The target is segregation and condensation protein B from Bacillota.

Target sequence: MTLNEAERIIEGLIFASSKPISSAEIGEIVELEKEAVQVIIEKLMKEKYNERSGLMIRFVAGGYQLVTRPEISPWIDRLGRPVIQAPLSTASMETLAIIAYEQPITKSEIEKIRGVRSDSALNTLIDRELVTDVGRKDGPGRPLLYGTTDVFLEQFGLDSLNSLPDKKLFEDEKNKS

Starting minibinder sequence: MSREERIRELRREIRRLRDELIDYMQRYPNPGEAIMAIGFARSVLGSEDIDALEAGIRELREAIELYREWIRRHR

In silico complex, binder last:
Amino acid sequence: MTLNEAERIIEGLIFASSKPISSAEIGEIVELEKEAVQVIIEKLMKEKYNERSGLMIRFVAGGYQLVTRPEISPWIDRLGRPVIQAPLSTASMETLAIIAYEQPITKSEIEKIRGVRSDSALNTLIDRELVTDVGRKDGPGRPLLYGTTDVFLEQFGLDSLNSLPDKKLFEDEKNKS
Amino acid sequence: MSREERIRELRREIRRLRDELIDYMQRYPNPGEAIMAIGFARSVLGSEDIDALEAGIRELREAIELYREWIRRHR
């Protein structure tokens, strides 16, 4: 398999995948080391999917994804209403940030941190599949615990939650009763 | 400056930087570092530990600079 043929195949795999695809998954398919796949993808990003293209390759949720560049969003929007791409409100954004960093967390704990009610913001985040319930906290009422989803990782361009700075600074709330 | 005045100053700066970063996040694609920086800074906002508050400021400033760099590269 030539370098040019490998590039074409890898480009096609990234395009055809409905979810981000990892260099390891690609490597299994094309029978190349994942490090070689990474080098080929970096070459595609630099030489083909650069600022001269309407498309870009991003690394998100542990894999690579082919997406439109944000600079052309106004024209993309004319194809239809941008329901999923609409910005979150300030309240929803702050609530999401709290959940992302503090998860697993209850609604009352979110409201304590924010100092205001979070029902509407939380419902918006659930409706967009950015947040979901991940269990229940022990104790009176057994309130739902919330956390982020893979959709959150995908939409915010994160490879994983392991990118968080120093999570060890905070207590595990699961042991408080 | 007293310790209490320093803490108030640092908390004020965190709130200012948070608001600036949210403004970027509403207008441009979100790098995940930005949302994590807000979460971290918000978690330390109530702390009386000056080092923790200063860490929150550093994370927010770094995320803002990533947005500014991203914008310049995608103009």

All structures and binding outcomes here are predicted, not measured.

The first trial sets P29W/F40Y against the starting design, our initial baseline, and predicted binding is far worse. In the baseline, binder loop residue P29 has no consistent target contact, while F40, on helix 2, rests against the target's Y101, P165, L169 and F170. An added hydroxyl may suit that largely nonpolar patch poorly, but the variant cannot be placed reliably, and either mutation could be responsible.

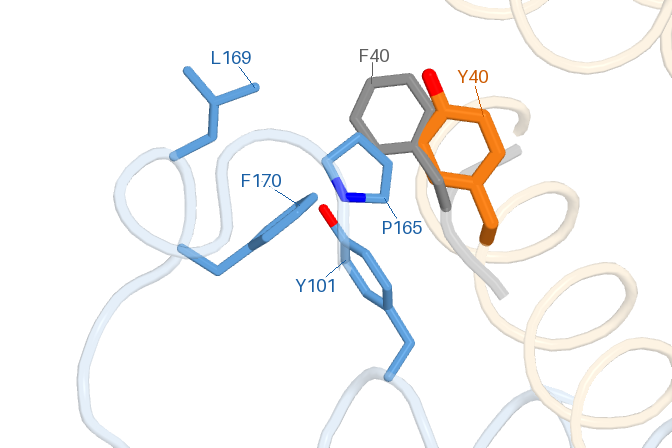
F40Y overlaid on the baseline pose, with the old side chain gray, the new one orange, and target Y101, P165, L169 and F170 blue. Each close-up shows one of several predicted models, with close polar atoms joined by dashes; the text follows the consensus of the predictions, so the two can differ.

The bottom line on Q26S/N30W is poorer predicted binding. Binder Q26, on helix 1, hydrogen-bonds to target T90, and binder loop residue N30 touches target F156. Serine may be too short or tryptophan too bulky, though the new pose is too uncertain to tell.

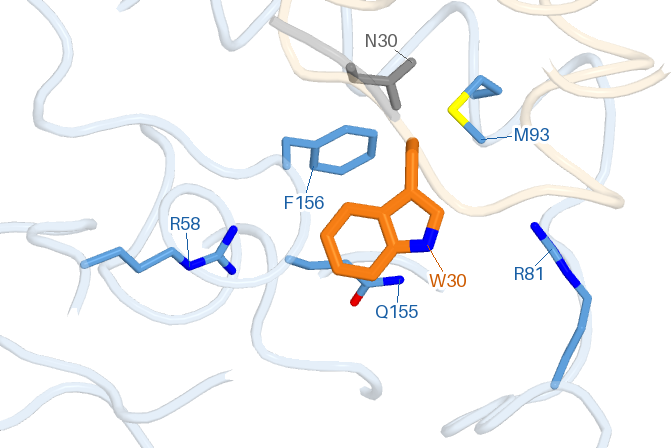
N30W with target residues including M93, Q155 and F156.

The predicted binding verdict on Q26Y/G39F is steady, so the baseline stays. Y26 trades the hydrogen bond to target T90 for one to R81 and also touches P87. On helix 2, G39 only grazes target A97 and Y101, whereas F39 packs against both, plus I98, E102 and F170. However, the pose shifts and other contacts rearrange, with binder I35 losing target F152, which may offset the added packing.

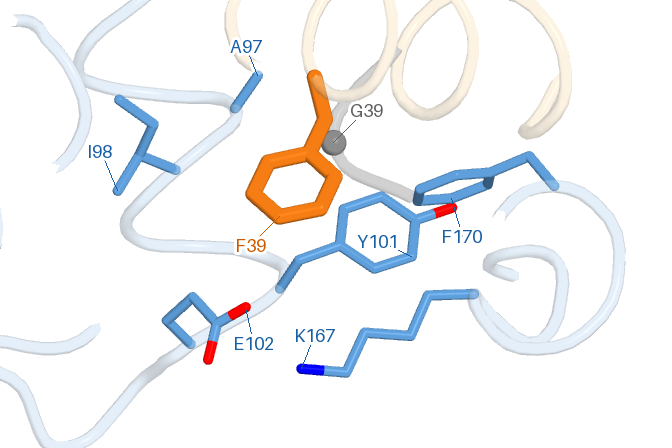
G39F with target A97, I98, Y101, E102, K167 and F170.

Against the baseline, P29L/M36D is predicted to bind far worse. Binder M36, on helix 2, lies against target A100 and L164, and the variant has no dependable pose. Burying a charge beside those nonpolar residues is a plausible cost, although losing the loop proline could also matter.

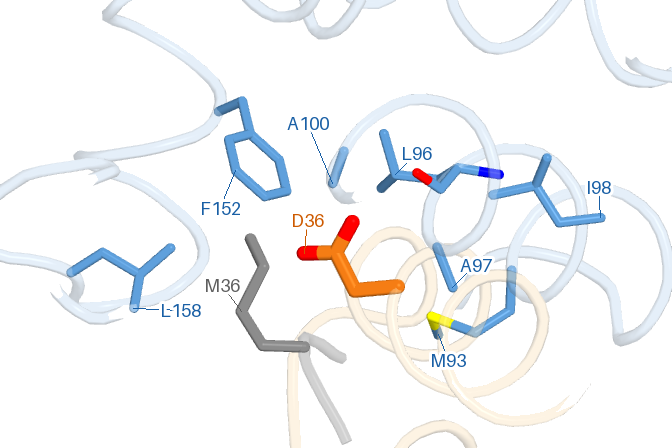
M36D overlaid on the baseline pose, near target L96, A97, A100 and F152.

For I35R/F40Y, the bottom line is much poorer predicted binding. Binder I35, on helix 2, nestles among target L96, A97, F152 and F156, an unlikely home for a charged arginine. No trustworthy pose emerges, and its effect cannot be separated from that of F40Y.

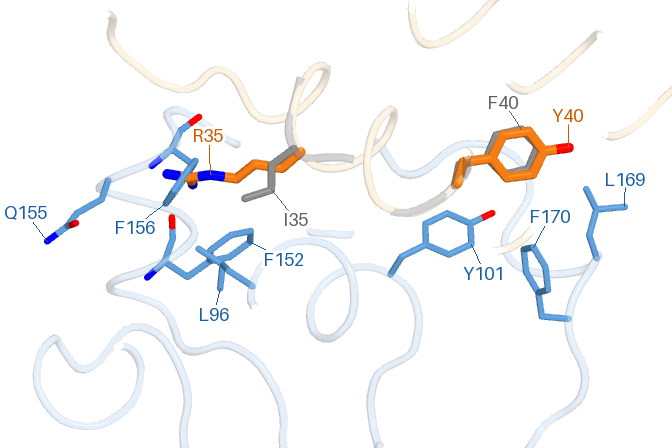
I35R/F40Y overlaid on the baseline pose, near target L96, Y101, F152, F156 and F170.

The verdict on I22F/F40L is sharply worsened binding in the prediction. Binder I22, on helix 1, sits against target T90. Phenylalanine may crowd that spot, while leucine at 40 gives up an aromatic ring beside target Y101 and F170. Both are inferences, since the variant's placement is unresolved.

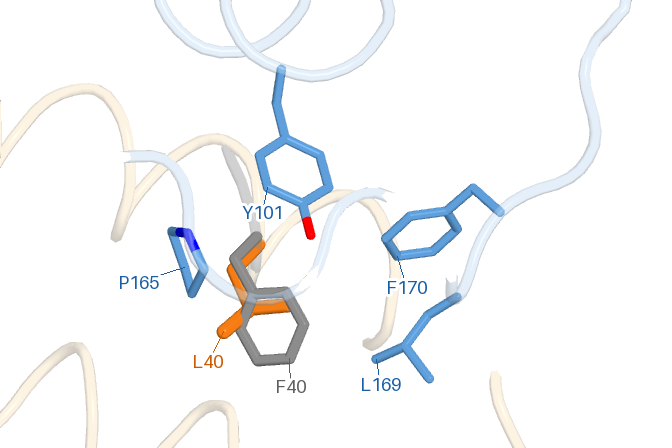
F40L overlaid on the baseline pose, with target Y101, P165, L169 and F170.

Compared with the baseline, I35M/S43D gives far worse computed binding. It replaces the branched I35 with a more flexible chain and puts a charge on helix 2 where binder S43 meets target Y101. Either could disturb the fit, but there is no reliable pose to show how.

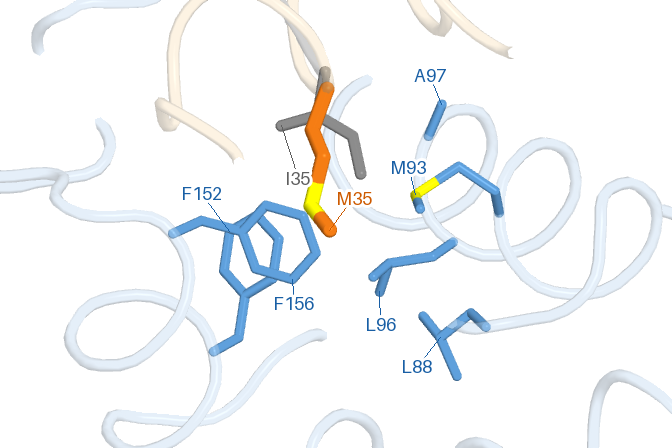
I35M overlaid on the baseline pose, near target L96, A97, F152 and F156.

The bottom line on N30L/I35T is much weaker expected binding. Both original binder residues touch target F156, and their replacements cannot be located with confidence. Threonine keeps isoleucine's branching but is smaller and polar, so it may fill the hydrophobic pocket poorly.

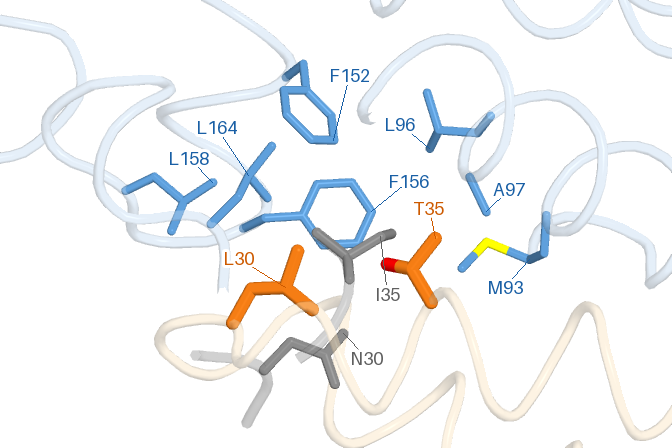
N30L/I35T with target residues including L96, A97, F152 and F156.

For P31K/I38L, the verdict is greatly improved predicted binding. On helix 2, L38 keeps isoleucine's contact with target A97 and also reaches M93. Loop position 31 only brushes target F156 before and after, but neighbouring binder N30 gains a hydrogen bond to the backbone of target Q155. Leucine's shape may fit better, and removing proline may let the loop adjust. Both mutations carry forward into the new baseline.

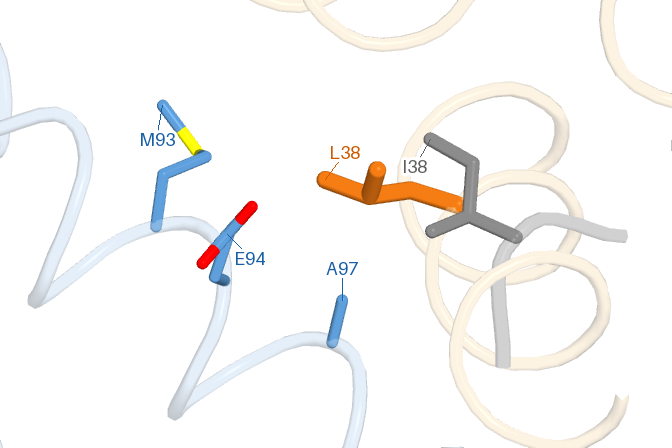
I38L with target M93, E94 and A97.

Against this baseline, N30M/S43D is predicted to bind far worse. Methionine's side chain cannot reproduce the hydrogen bond from binder N30 to target Q155. Binder S43 now lies against target Y101, E102 and K167, so aspartate might be repelled by E102. The variant's pose is too doubtful to confirm either idea.

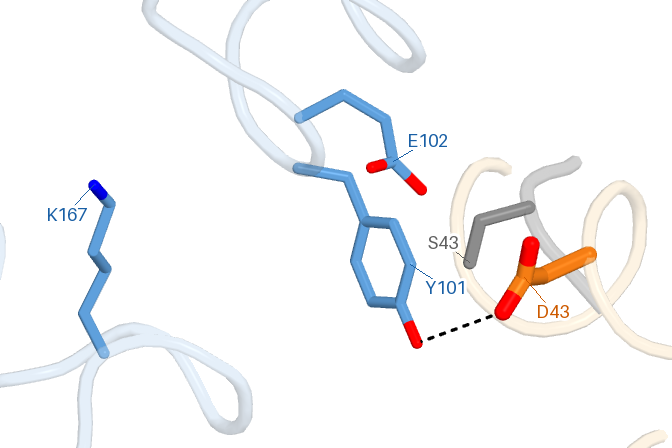
S43D with target Y101, E102 and K167.

The bottom line on Q26F/D49T is much poorer modelled binding. In the baseline, binder Q26 touches target P87 and hydrogen-bonds to the L88 backbone, while binder loop residue D49 meets target F170. A phenylalanine ring cannot supply that hydrogen bond, a possible cost, though no clear pose is found.

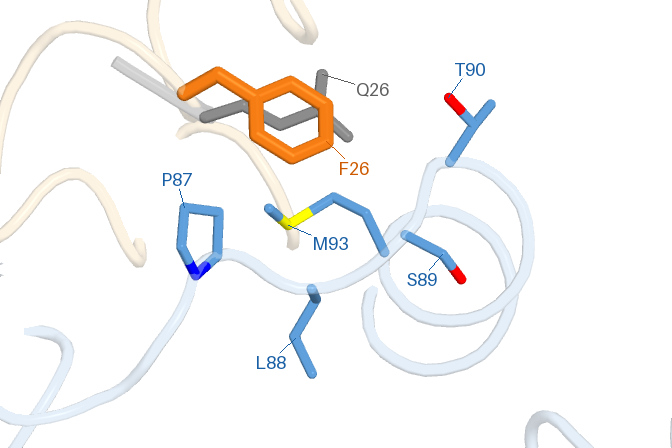
Q26F overlaid on the baseline pose, with target P87, L88, S89, T90 and M93.

The verdict on I35Y/R75W is greatly worsened predicted binding. Y35 keeps target M93, L96, A97 and F156 but loses F152. The binder also loses its hydrogen bonds from Q26 and N30, along with the contact between L38 and target M93. Position 75 has no consistent target contact in either form, which suggests that the larger tyrosine is unsettling its surroundings.

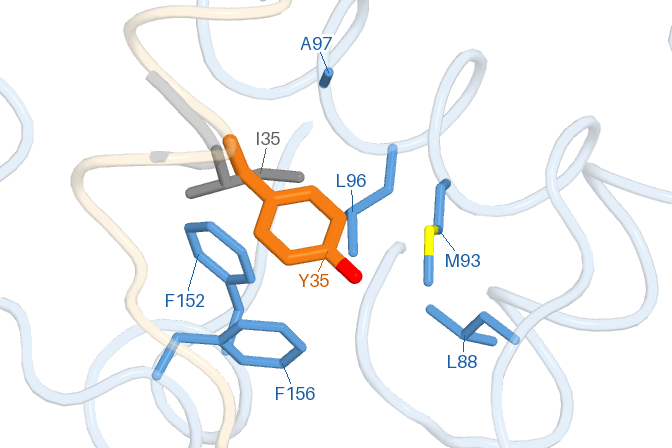
I35Y with target L88, M93, L96, A97, F152 and F156.

Relative to the baseline, N30L/H74N has worse computed binding. L30 still touches target F156 but lacks the hydrogen bond to Q155, and binder D51 loses target F170. On helix 3, replacing H74 removes only a glancing contact with target I72, so the lost hydrogen bond seems the likelier cause.

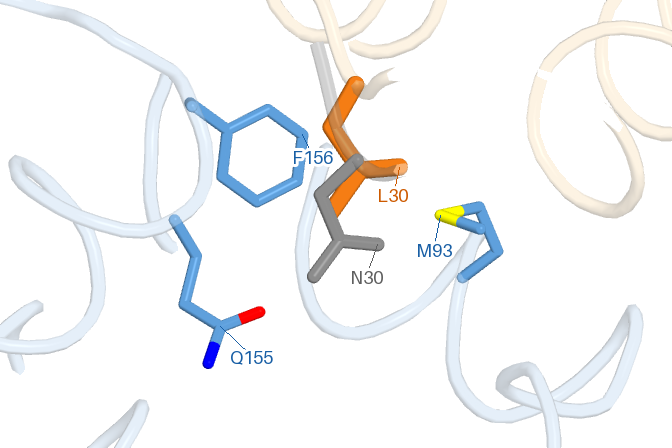
N30L with target M93, Q155 and F156.

For I22N/H74R, the bottom line is much poorer predicted binding. N22 stays against target T90 and adds a hydrogen bond to E94, while R74 finds no stable partner. However, binder R42 loses its salt bridge to that same E94, and binder F40 and S43 lose target K167. The new hydrogen bond may come at the expense of a more valuable charge pair.

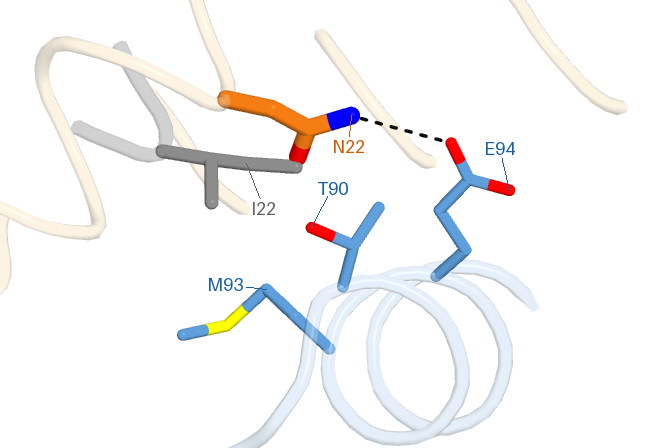
I22N with target T90, M93 and E94.

The predicted binding verdict on D49N/E59Y is improved. N49 keeps the contact with target F170 and adds a hydrogen bond to its backbone, plausibly because an amide can donate where aspartate cannot. On helix 3, Y59 meets target L164 and P165 as glutamate does, but its ring may suit them better. Elsewhere, binder I22 gains target E94, while binder I35 and F40 lose target M93 and P165, respectively. The pair joins the baseline.

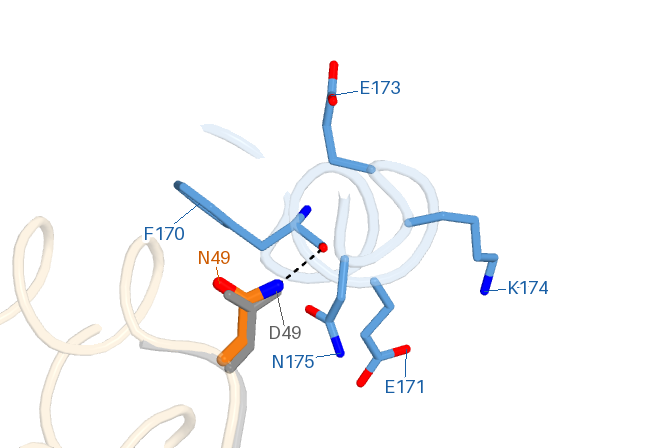
D49N with target F170, E171, E173, K174 and N175.

Set against that baseline, R18L/I35F is predicted to bind far worse. Binder R18, on helix 1, forms a salt bridge with target E94, whereas L18 makes no lasting target contact. F35 retains isoleucine's partners and adds target A100, yet binder I22 loses target E94, S43 loses its hydrogen bond to target E102, and Y59 loses target L164. The missing charge, crowding by the ring, or both could explain the drop.

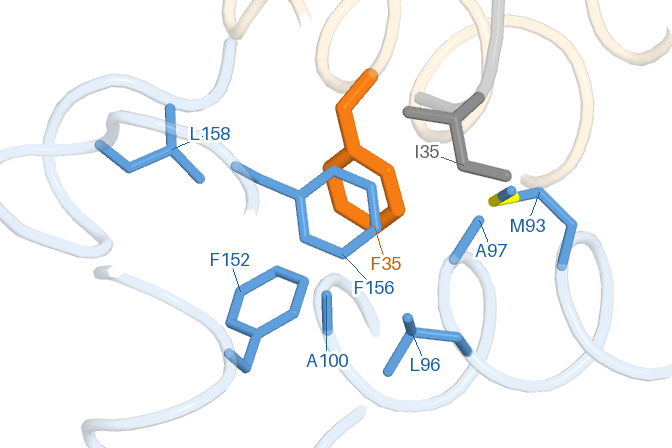
I35F with target residues including L96, A97, A100, F152 and F156.

The best design overall carries P31K/I38L/D49N/E59Y. Its interface is modelled with confidence, and it is predicted to bind far better than the start.

Final sequence: MSREERIRELRREIRRLRDELIDYMQRYPNKGEAIMALGFARSVLGSENIDALEAGIRYLREAIELYREWIRRHR

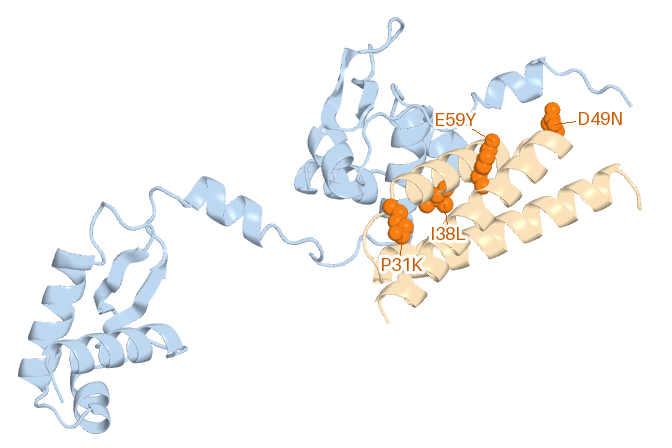
The whole final complex, with the target pale blue, the binder pale orange, and side chains that differ from the start as orange spheres.

For this target, the predictions favor a hydrophobic face on binder helix 2, with side chains that fit without excess bulk. I35 sits among target L96, A97, F152 and F156, and L38 covers target M93 and A97. M36 reaches target A100 and L164, while the aromatic F40 meets target Y101 and F170. From helix 3, Y59 extends this surface over target L164 and P165.

Around that core, the predictions favor specific polar partners. Binder arginines at 18 and 42 pair with target E94, and the small, neutral S43 hydrogen-bonds to target E102. The amide residues Q26, N30 and N49 bond to the target backbone at L88, Q155 and F170, respectively, and the backbone of binder G32 bonds to that of target F156.

The predictions argue against replacing binder I35 or F40, placing aspartate at 36 or 43, giving up N30, or sacrificing a salt bridge to target E94. Added contacts alone do not ensure better predicted binding. Because every trial changes a pair of residues, these preferences for individual positions remain inferences.